# Reshaping a nanobody against a bacterial SMI1-KNR4 protein

The starting design was a 118-residue nanobody, modelled with all three binding loops (CDRs) against a bacterial SMI1-KNR4 cell-wall protein. Every structure and effect described here came from computational prediction, not measurement.

Target: MEDVIQYILETNGPDETPPELPDEQLLARIEKEHGIQLPAGLREFLLCVGDVERGRLEPVTVTDEDRHTYLPELMEIAWDQGVPRDLIVLCEDEGDFYLVGPDGAVVLWRCIGEGGLTEDRWESVWDWARDEWLRL

Starting nanobody: QVQLVQSGGGLVQAGGSLRLSCAASVRDLRVLLFGWYRQAPGKQRELVADILIGGYTYYADSGKGRFTISRDNAKNTVYLQMNRLKPEDTAVYYCHAIYDLRTIGEAWGQGTQVTVSS

Computed backbone of the complex, before any changes:
Amino acid sequence: MEDVIQYILETNGPDETPPELPDEQLLARIEKEHGIQLPAGLREFLLCVGDVERGRLEPVTVTDEDRHTYLPELMEIAWDQGVPRDLIVLCEDEGDFYLVGPDGAVVLWRCIGEGGLTEDRWESVWDWARDEWLRL
Amino acid sequence: QVQLVQSGGGLVQAGGSLRLSCAASVRDLRVLLFGWYRQAPGKQRELVADILIGGYTYYADSGKGRFTISRDNAKNTVYLQMNRLKPEDTAVYYCHAIYDLRTIGEAWGQGTQVTVSS
Repeated sequence: MEDVIQYILETNGPDETPPELPDEQLLARIEKEHGIQLPAGLREFLLCVGDVERGRLEPVTVTDEDRHTYLPELMEIAWDQGVPRDLIVLCEDEGDFYLVGPDGAVVLWRCIGEGGLTEDRWESVWDWARDEWLRL
Repeated sequence: QVQLVQSGGGLVQAGGSLRLSCAASVRDLRVLLFGWYRQAPGKQRELVADILIGGYTYYADSGKGRFTISRDNAKNTVYLQMNRLKPEDTAVYYCHAIYDLRTIGEAWGQGTQVTVSS
């Protein structure tokens, strides 16, 4: 009761309830419905922390299609910019994309200029989480 | 306000072992990253080891092979097992957490002295 009341009083937006964690069945459904394949590191990330939407960077989520972090919608946007189909959005930041490749590495796509991949690279989603997402 | 309560530490002879513990004050808190830092007199605070919620660890060179970080998610507690201690490991050790509570937050423990005599 007290926790629910405090949560309601502290939120003030269309839906500021935190997203829920996905399960494997939801992830499999997302892959099938949207024609994507989640790299193993991203799959693990979503299962572990796919309900965290706040911070300096806001990684993708899959449990609420109305959120600005919703992975399938961000994939459509990325594809419209020319992002290759085998790169999956991990995080959007002001039109730029952190993307996970089939090998599990994270790369950065800039939208400005000719667009495209930069030289930035993290060897895994969890390396990106430590060094970029959770950098204070 | 999240508090980190440290225990362990003390005086030990070179070659000995100590185990540091640090517990978060909120049981249902999800800690995304626990870390152990240390600061010797006259030196800057330095990372010793950290551990992400998924179990992925990092060790600084100074303790690699001698120190082991682990976490117990049920107790929201992080541990640092320090083996084959050297006098240069003498420092105040600080627990650090980055956690998820409506937003991403940060907390530090109070510090504990580790003294390694030769």

Numbering is sequential along each chain rather than following an antibody scheme.

In CDR1, Arg30 formed a salt bridge with target Asp51, and Leu32 rested on target Leu134. In CDR2, Asp50 paired with target Arg130, while Leu52, Ile53 and Tyr56 gathered around target Trp126. CDR3 laid Ile98 across target Leu134 and Leu136, and Ile104 against target Arg54, Gly55 and Trp133.

Each candidate was built on the best design so far, called the baseline.

## 1. Tyr56His + Asp100Val

Tyr56 hydrogen-bonded to target Glu44 and Arg130, and Asp100 in CDR3 lay against target Val52. Compared with the baseline, the pair gave weaker predicted binding. His56 hydrogen-bonded to target Glu44 and Trp126, but Val100 only grazed Val52, the nanobody shifted, and its Leu32 left target Leu134. Either substitution could have been responsible.

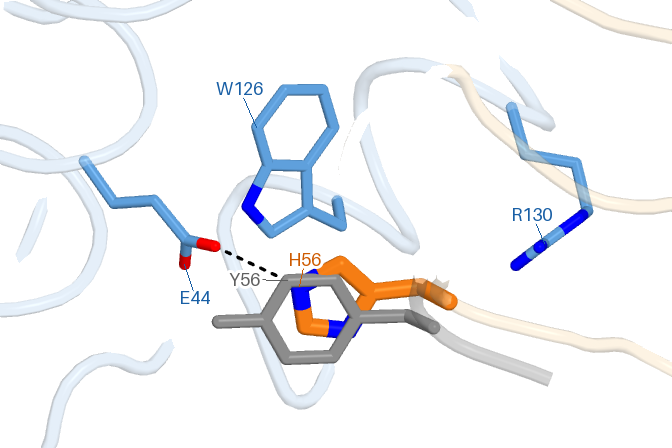
Tyr56His beside target Glu44, Trp126 and Arg130, with the old side chain gray, the new one orange and target residues blue. Only one of the repeated predictions is pictured each time, with dashes for its possible hydrogen bonds; the discussion ignores those that don't recur across predictions.

## 2. Ile98Gly

Ile98 covered target Leu134 and Leu136. The glycine variant was predicted to perform far worse than the baseline. It had no reliable placement, plausibly because removing the side chain uncovered both leucines.

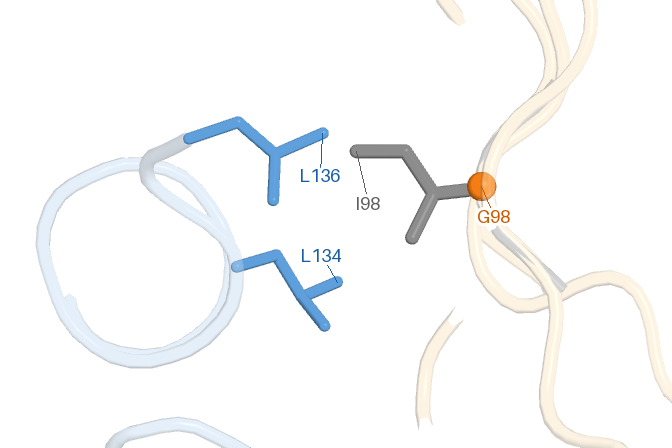
Ile98Gly overlaid on the earlier pose, with target Leu134 and Leu136.

## 3. Ile98Trp + Arg102Lys

Ile98 sat on the same leucines, while Arg102 in CDR3 brushed target Arg54. Following these substitutions, the nanobody was expected to bind far more weakly. No dependable binding geometry emerged. Tryptophan may be too bulky here, although its effect was not isolated.

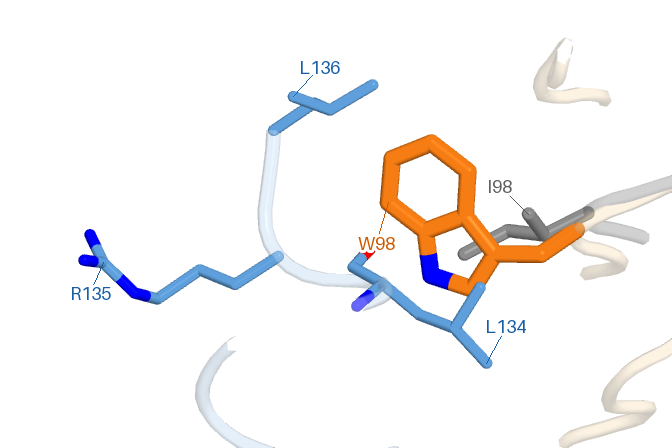
Ile98Trp with target Leu134, Arg135 and Leu136.

## 4. Leu33Tyr

Leu33 in CDR1 made only glancing contact with target Leu134. Tyrosine seemed to hurt predicted binding badly. The complex could not be modelled with confidence; perhaps the larger ring disturbed neighbouring binder residues.

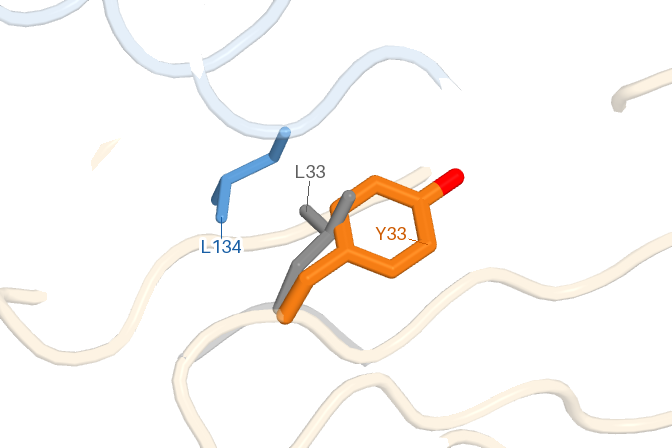
Leu33Tyr overlaid on the earlier pose, with target Leu134.

## 5. Asp50Glu + Tyr56Phe

Asp50 paired with target Arg130, and Tyr56 contacted target Glu44, Trp126 and Arg130. Set against the baseline, the variant was a much weaker predicted binder. Its position was uncertain. A longer acid might misalign the salt bridge, and phenylalanine lacks a hydrogen-bonding hydroxyl, but the two effects could not be separated.

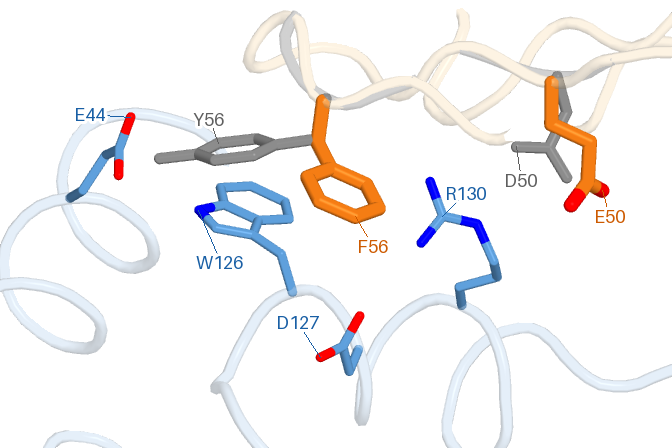
Asp50Glu + Tyr56Phe overlaid on the earlier pose, with target Glu44, Trp126, Asp127 and Arg130.

## 6. Asp100Tyr + Arg102Gly

Asp100 leaned on target Val52, and Arg102 hardly reached target Arg54. With both replaced, the modelled hold was about unchanged. The new residues made similar contacts, suggesting that neither charge was essential. The starting design remained the baseline.

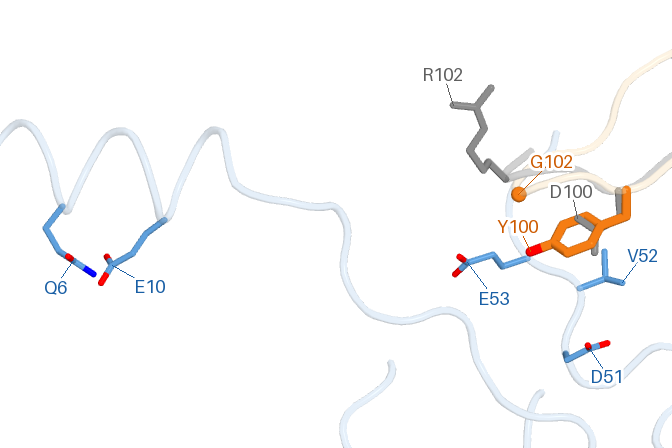
Asp100Tyr + Arg102Gly with target Gln6, Glu10, Asp51, Val52 and Glu53.

## 7. Tyr58Phe

Tyr58 in CDR2 skimmed target Arg130. Predicted binding with phenylalanine was stronger than the baseline's. Both Phe58 and binder Leu33 now packed against Arg130. Losing the hydroxyl probably let the ring settle closer to the arginine's long side chain. Tyr58Phe was carried forward.

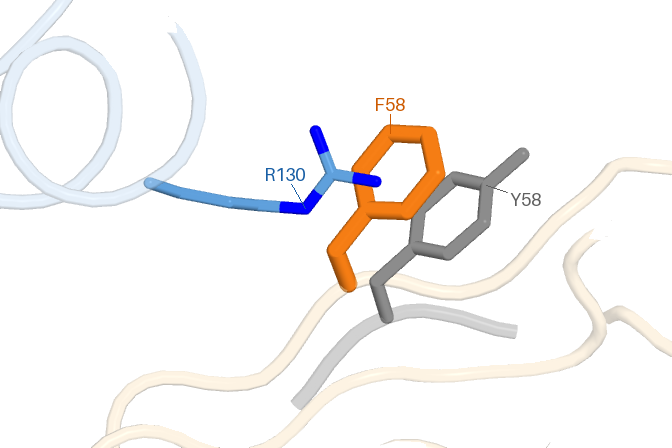
Tyr58Phe with target Arg130.

## 8. Arg30Leu

Arg30 formed the salt bridge to Asp51 in a target loop. The leucine variant performed worse than the baseline in the prediction. Leu30 managed only a faint contact with target Val52, so the lost charge pair was the likely cost.

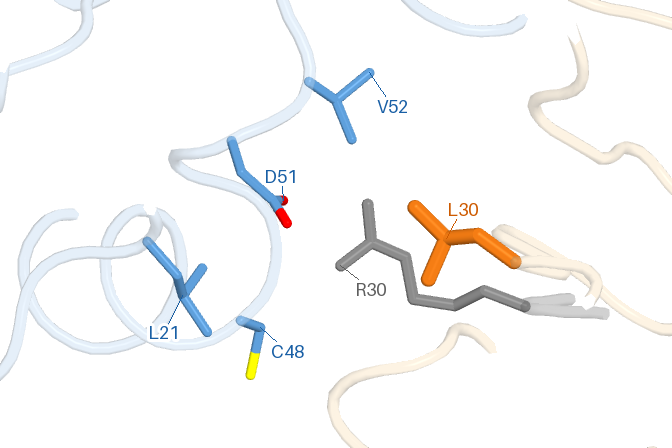
Arg30Leu with target Leu21, Cys48, Asp51 and Val52.

## 9. Asp100Val

In this baseline, Asp100 touched target Val52 and also formed a salt bridge with target Arg54. After the substitution, the nanobody was predicted to bind far more weakly. Val100 scarcely met Val52, and although binder Ile104 gained that contact, Leu32 and Leu33 lost their packing on target Leu134 and Arg130, respectively. Since uncharged tyrosine had been tolerated in candidate 6, valine's branched shape may have mattered more than the missing charge.

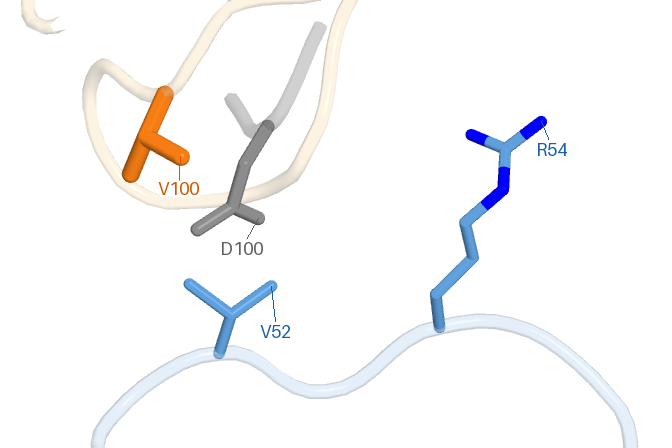
Asp100Val with target Val52 and Arg54.

## 10. Ile53Tyr

Ile53 now lay only lightly against target Val49 and Trp126. Tyrosine appeared to harm modelled binding severely. It merely brushed target Cys48 and Val49, the nanobody moved, and its Leu33 came off target Arg130. The ring may not have fitted the previous arrangement.

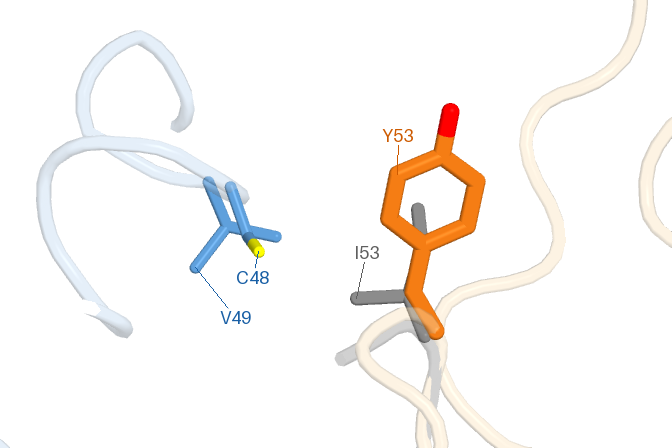
Ile53Tyr with target Cys48 and Val49, the old binder overlaid on the new pose.

## 11. Leu32Met

Leu32 rested on Leu134 in a target helix. Next to the baseline, the methionine variant was computed to bind much less tightly. It had no trustworthy pose. Both residues are hydrophobic, so leucine's compact shape probably mattered.

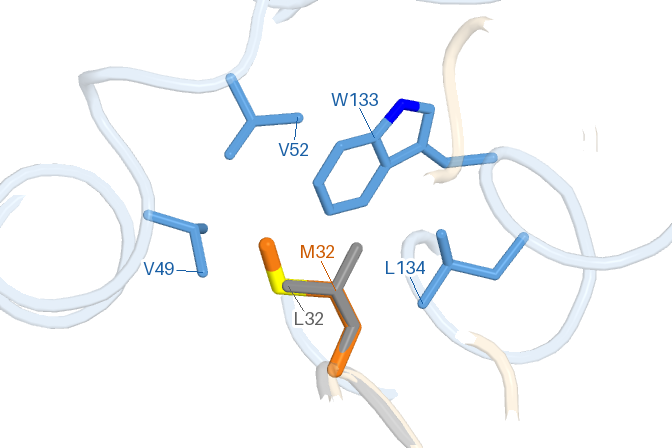
Leu32Met overlaid on the earlier pose, with target Val49, Val52, Trp133 and Leu134.

## 12. Arg102Glu

Arg102 sat at the edge of contact with target Arg54. With the charge reversed, the predicted grip stayed about the same. Glu102 was similarly peripheral and formed no salt bridge, which may explain the indifference. It was not kept.

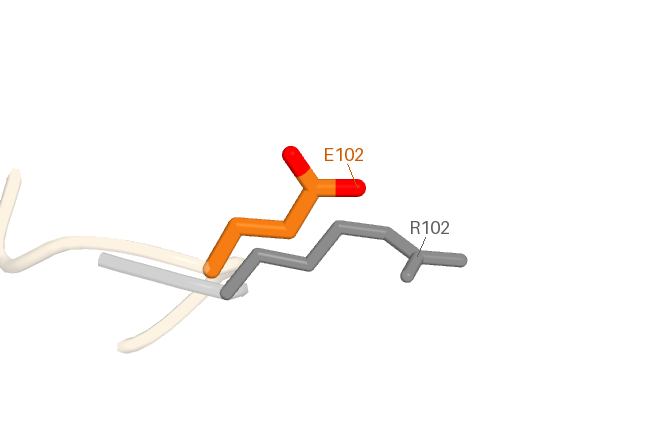
Arg102Glu, with no target residue close enough to draw.

## 13. Gly54Ile

Gly54 in CDR2 only just reached target Glu44, Cys48 and Trp126. Relative to the baseline, isoleucine gave stronger predicted binding. It nestled against Cys48 and Trp126, probably filling space between these helical residues. Elsewhere, binder Ile104 gained packing on target Trp133, while Leu33 lost its packing on target Arg130 and Asp100 its salt bridge. Gly54Ile joined the baseline.

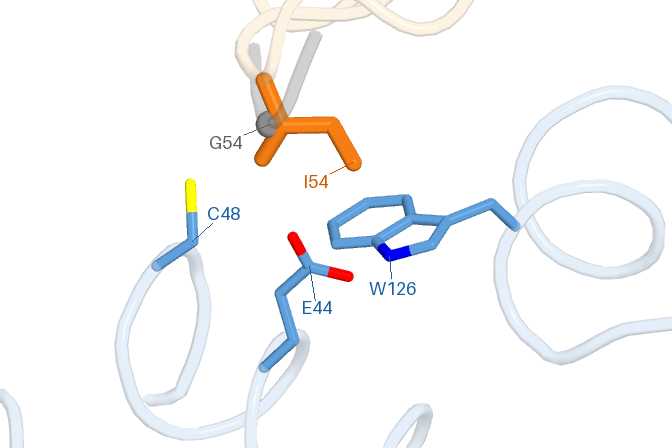
Gly54Ile with target Glu44, Cys48 and Trp126.

## 14. Asp100Glu

Asp100 still lay against target Val52. The glutamate variant was expected to perform worse than the baseline. Glu100 kept that contact, and binder Ile104 added one with target Gly55, so the contacts did not explain the decline.

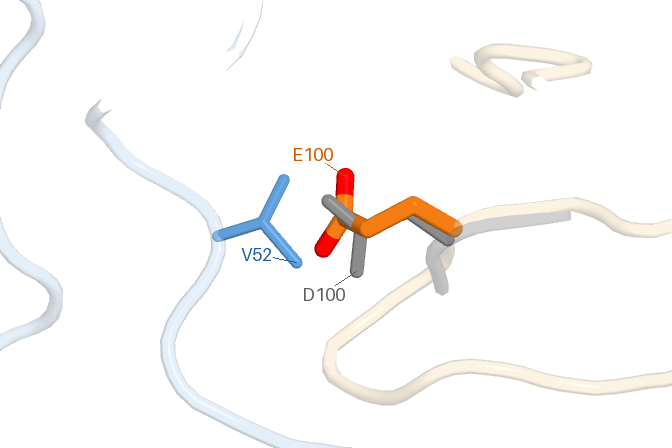
Asp100Glu with target Val52.

## 15. Asp50Trp

Asp50 both pressed against target Arg130 and paired with its charge. Following the change to tryptophan, computed binding was far weaker. No convincing pose was found, plausibly because a bulky neutral ring had replaced the arginine's small acidic partner.

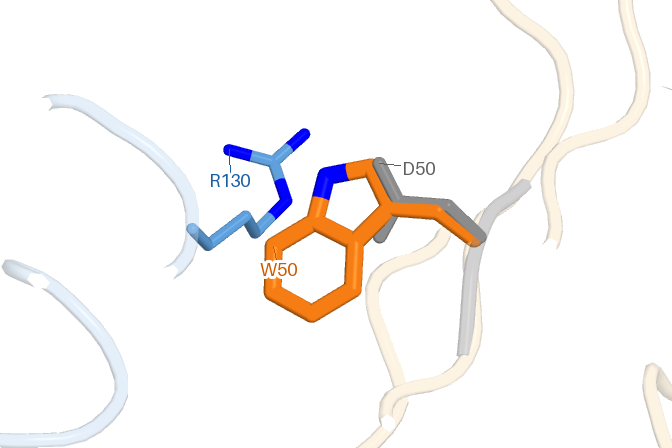
Asp50Trp overlaid on the earlier pose, with target Arg130.

## 16. Tyr56Arg + Asp100Asn

In this baseline, Tyr56 lay against target Trp126 and Asp127, hydrogen-bonding to the latter, while Asp100 touched target Val52. With both substitutions, the predicted hold tightened. Arg56 formed a salt bridge with Asp127, and Asn100 stayed on Val52. Binder Arg30 and Thr103 gained hydrogen bonds to the target backbone at Cys48 and Arg54, respectively, and binder Leu52 packed against target Arg130. The new charge pair plausibly helped, but neither substitution was tested alone. Both were kept.

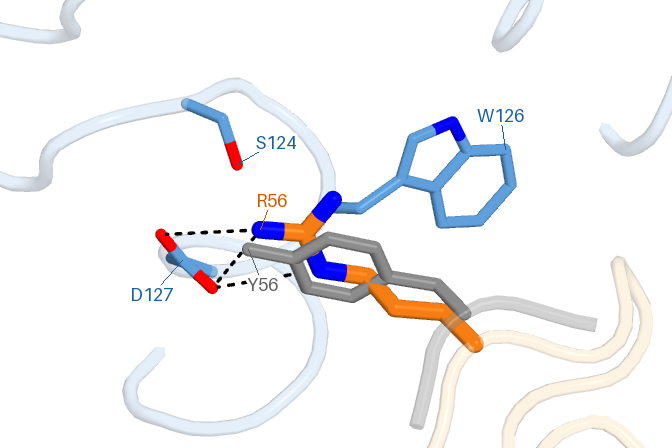
Tyr56Arg with target Ser124, Trp126 and Asp127.

## What this target wants

The best design carried Gly54Ile + Tyr56Arg + Tyr58Phe + Asp100Asn. Its interface was confidently modelled, and its predicted binding was far better than that of the start.

Final nanobody: QVQLVQSGGGLVQAGGSLRLSCAASVRDLRVLLFGWYRQAPGKQRELVADILIIGRTFYADSGKGRFTISRDNAKNTVYLQMNRLKPEDTAVYYCHAIYNLRTIGEAWGQGTQVTVSS

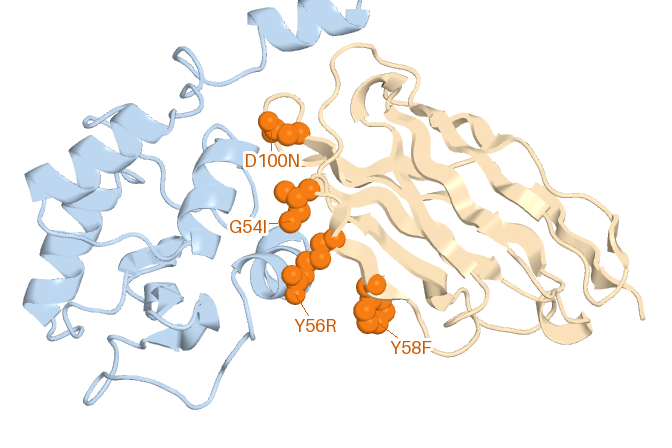
The final complex, with the target pale blue, the binder pale orange and side chains that differ from the start as orange spheres.

The predictions favor hydrophobic packing combined with matched charges. On the binder, that means Leu32 and Ile98 over target Leu134, Ile104 on target Val52 and Trp133, Leu52 and Ile54 against target Trp126, and Phe58 along target Arg130. Binder Arg30, Asp50 and Arg56 supply opposite charges for target Asp51, Arg130 and Asp127, respectively.

Binder position 100 accepted aspartate and, within paired changes, asparagine or tyrosine, while position 102 seemed permissive. The predictions argue against valine or glutamate at 100, methionine at 32, glycine at 98, and losing the charge at 30. They also disfavor large aromatic rings at 33, 50, 53 and probably 98.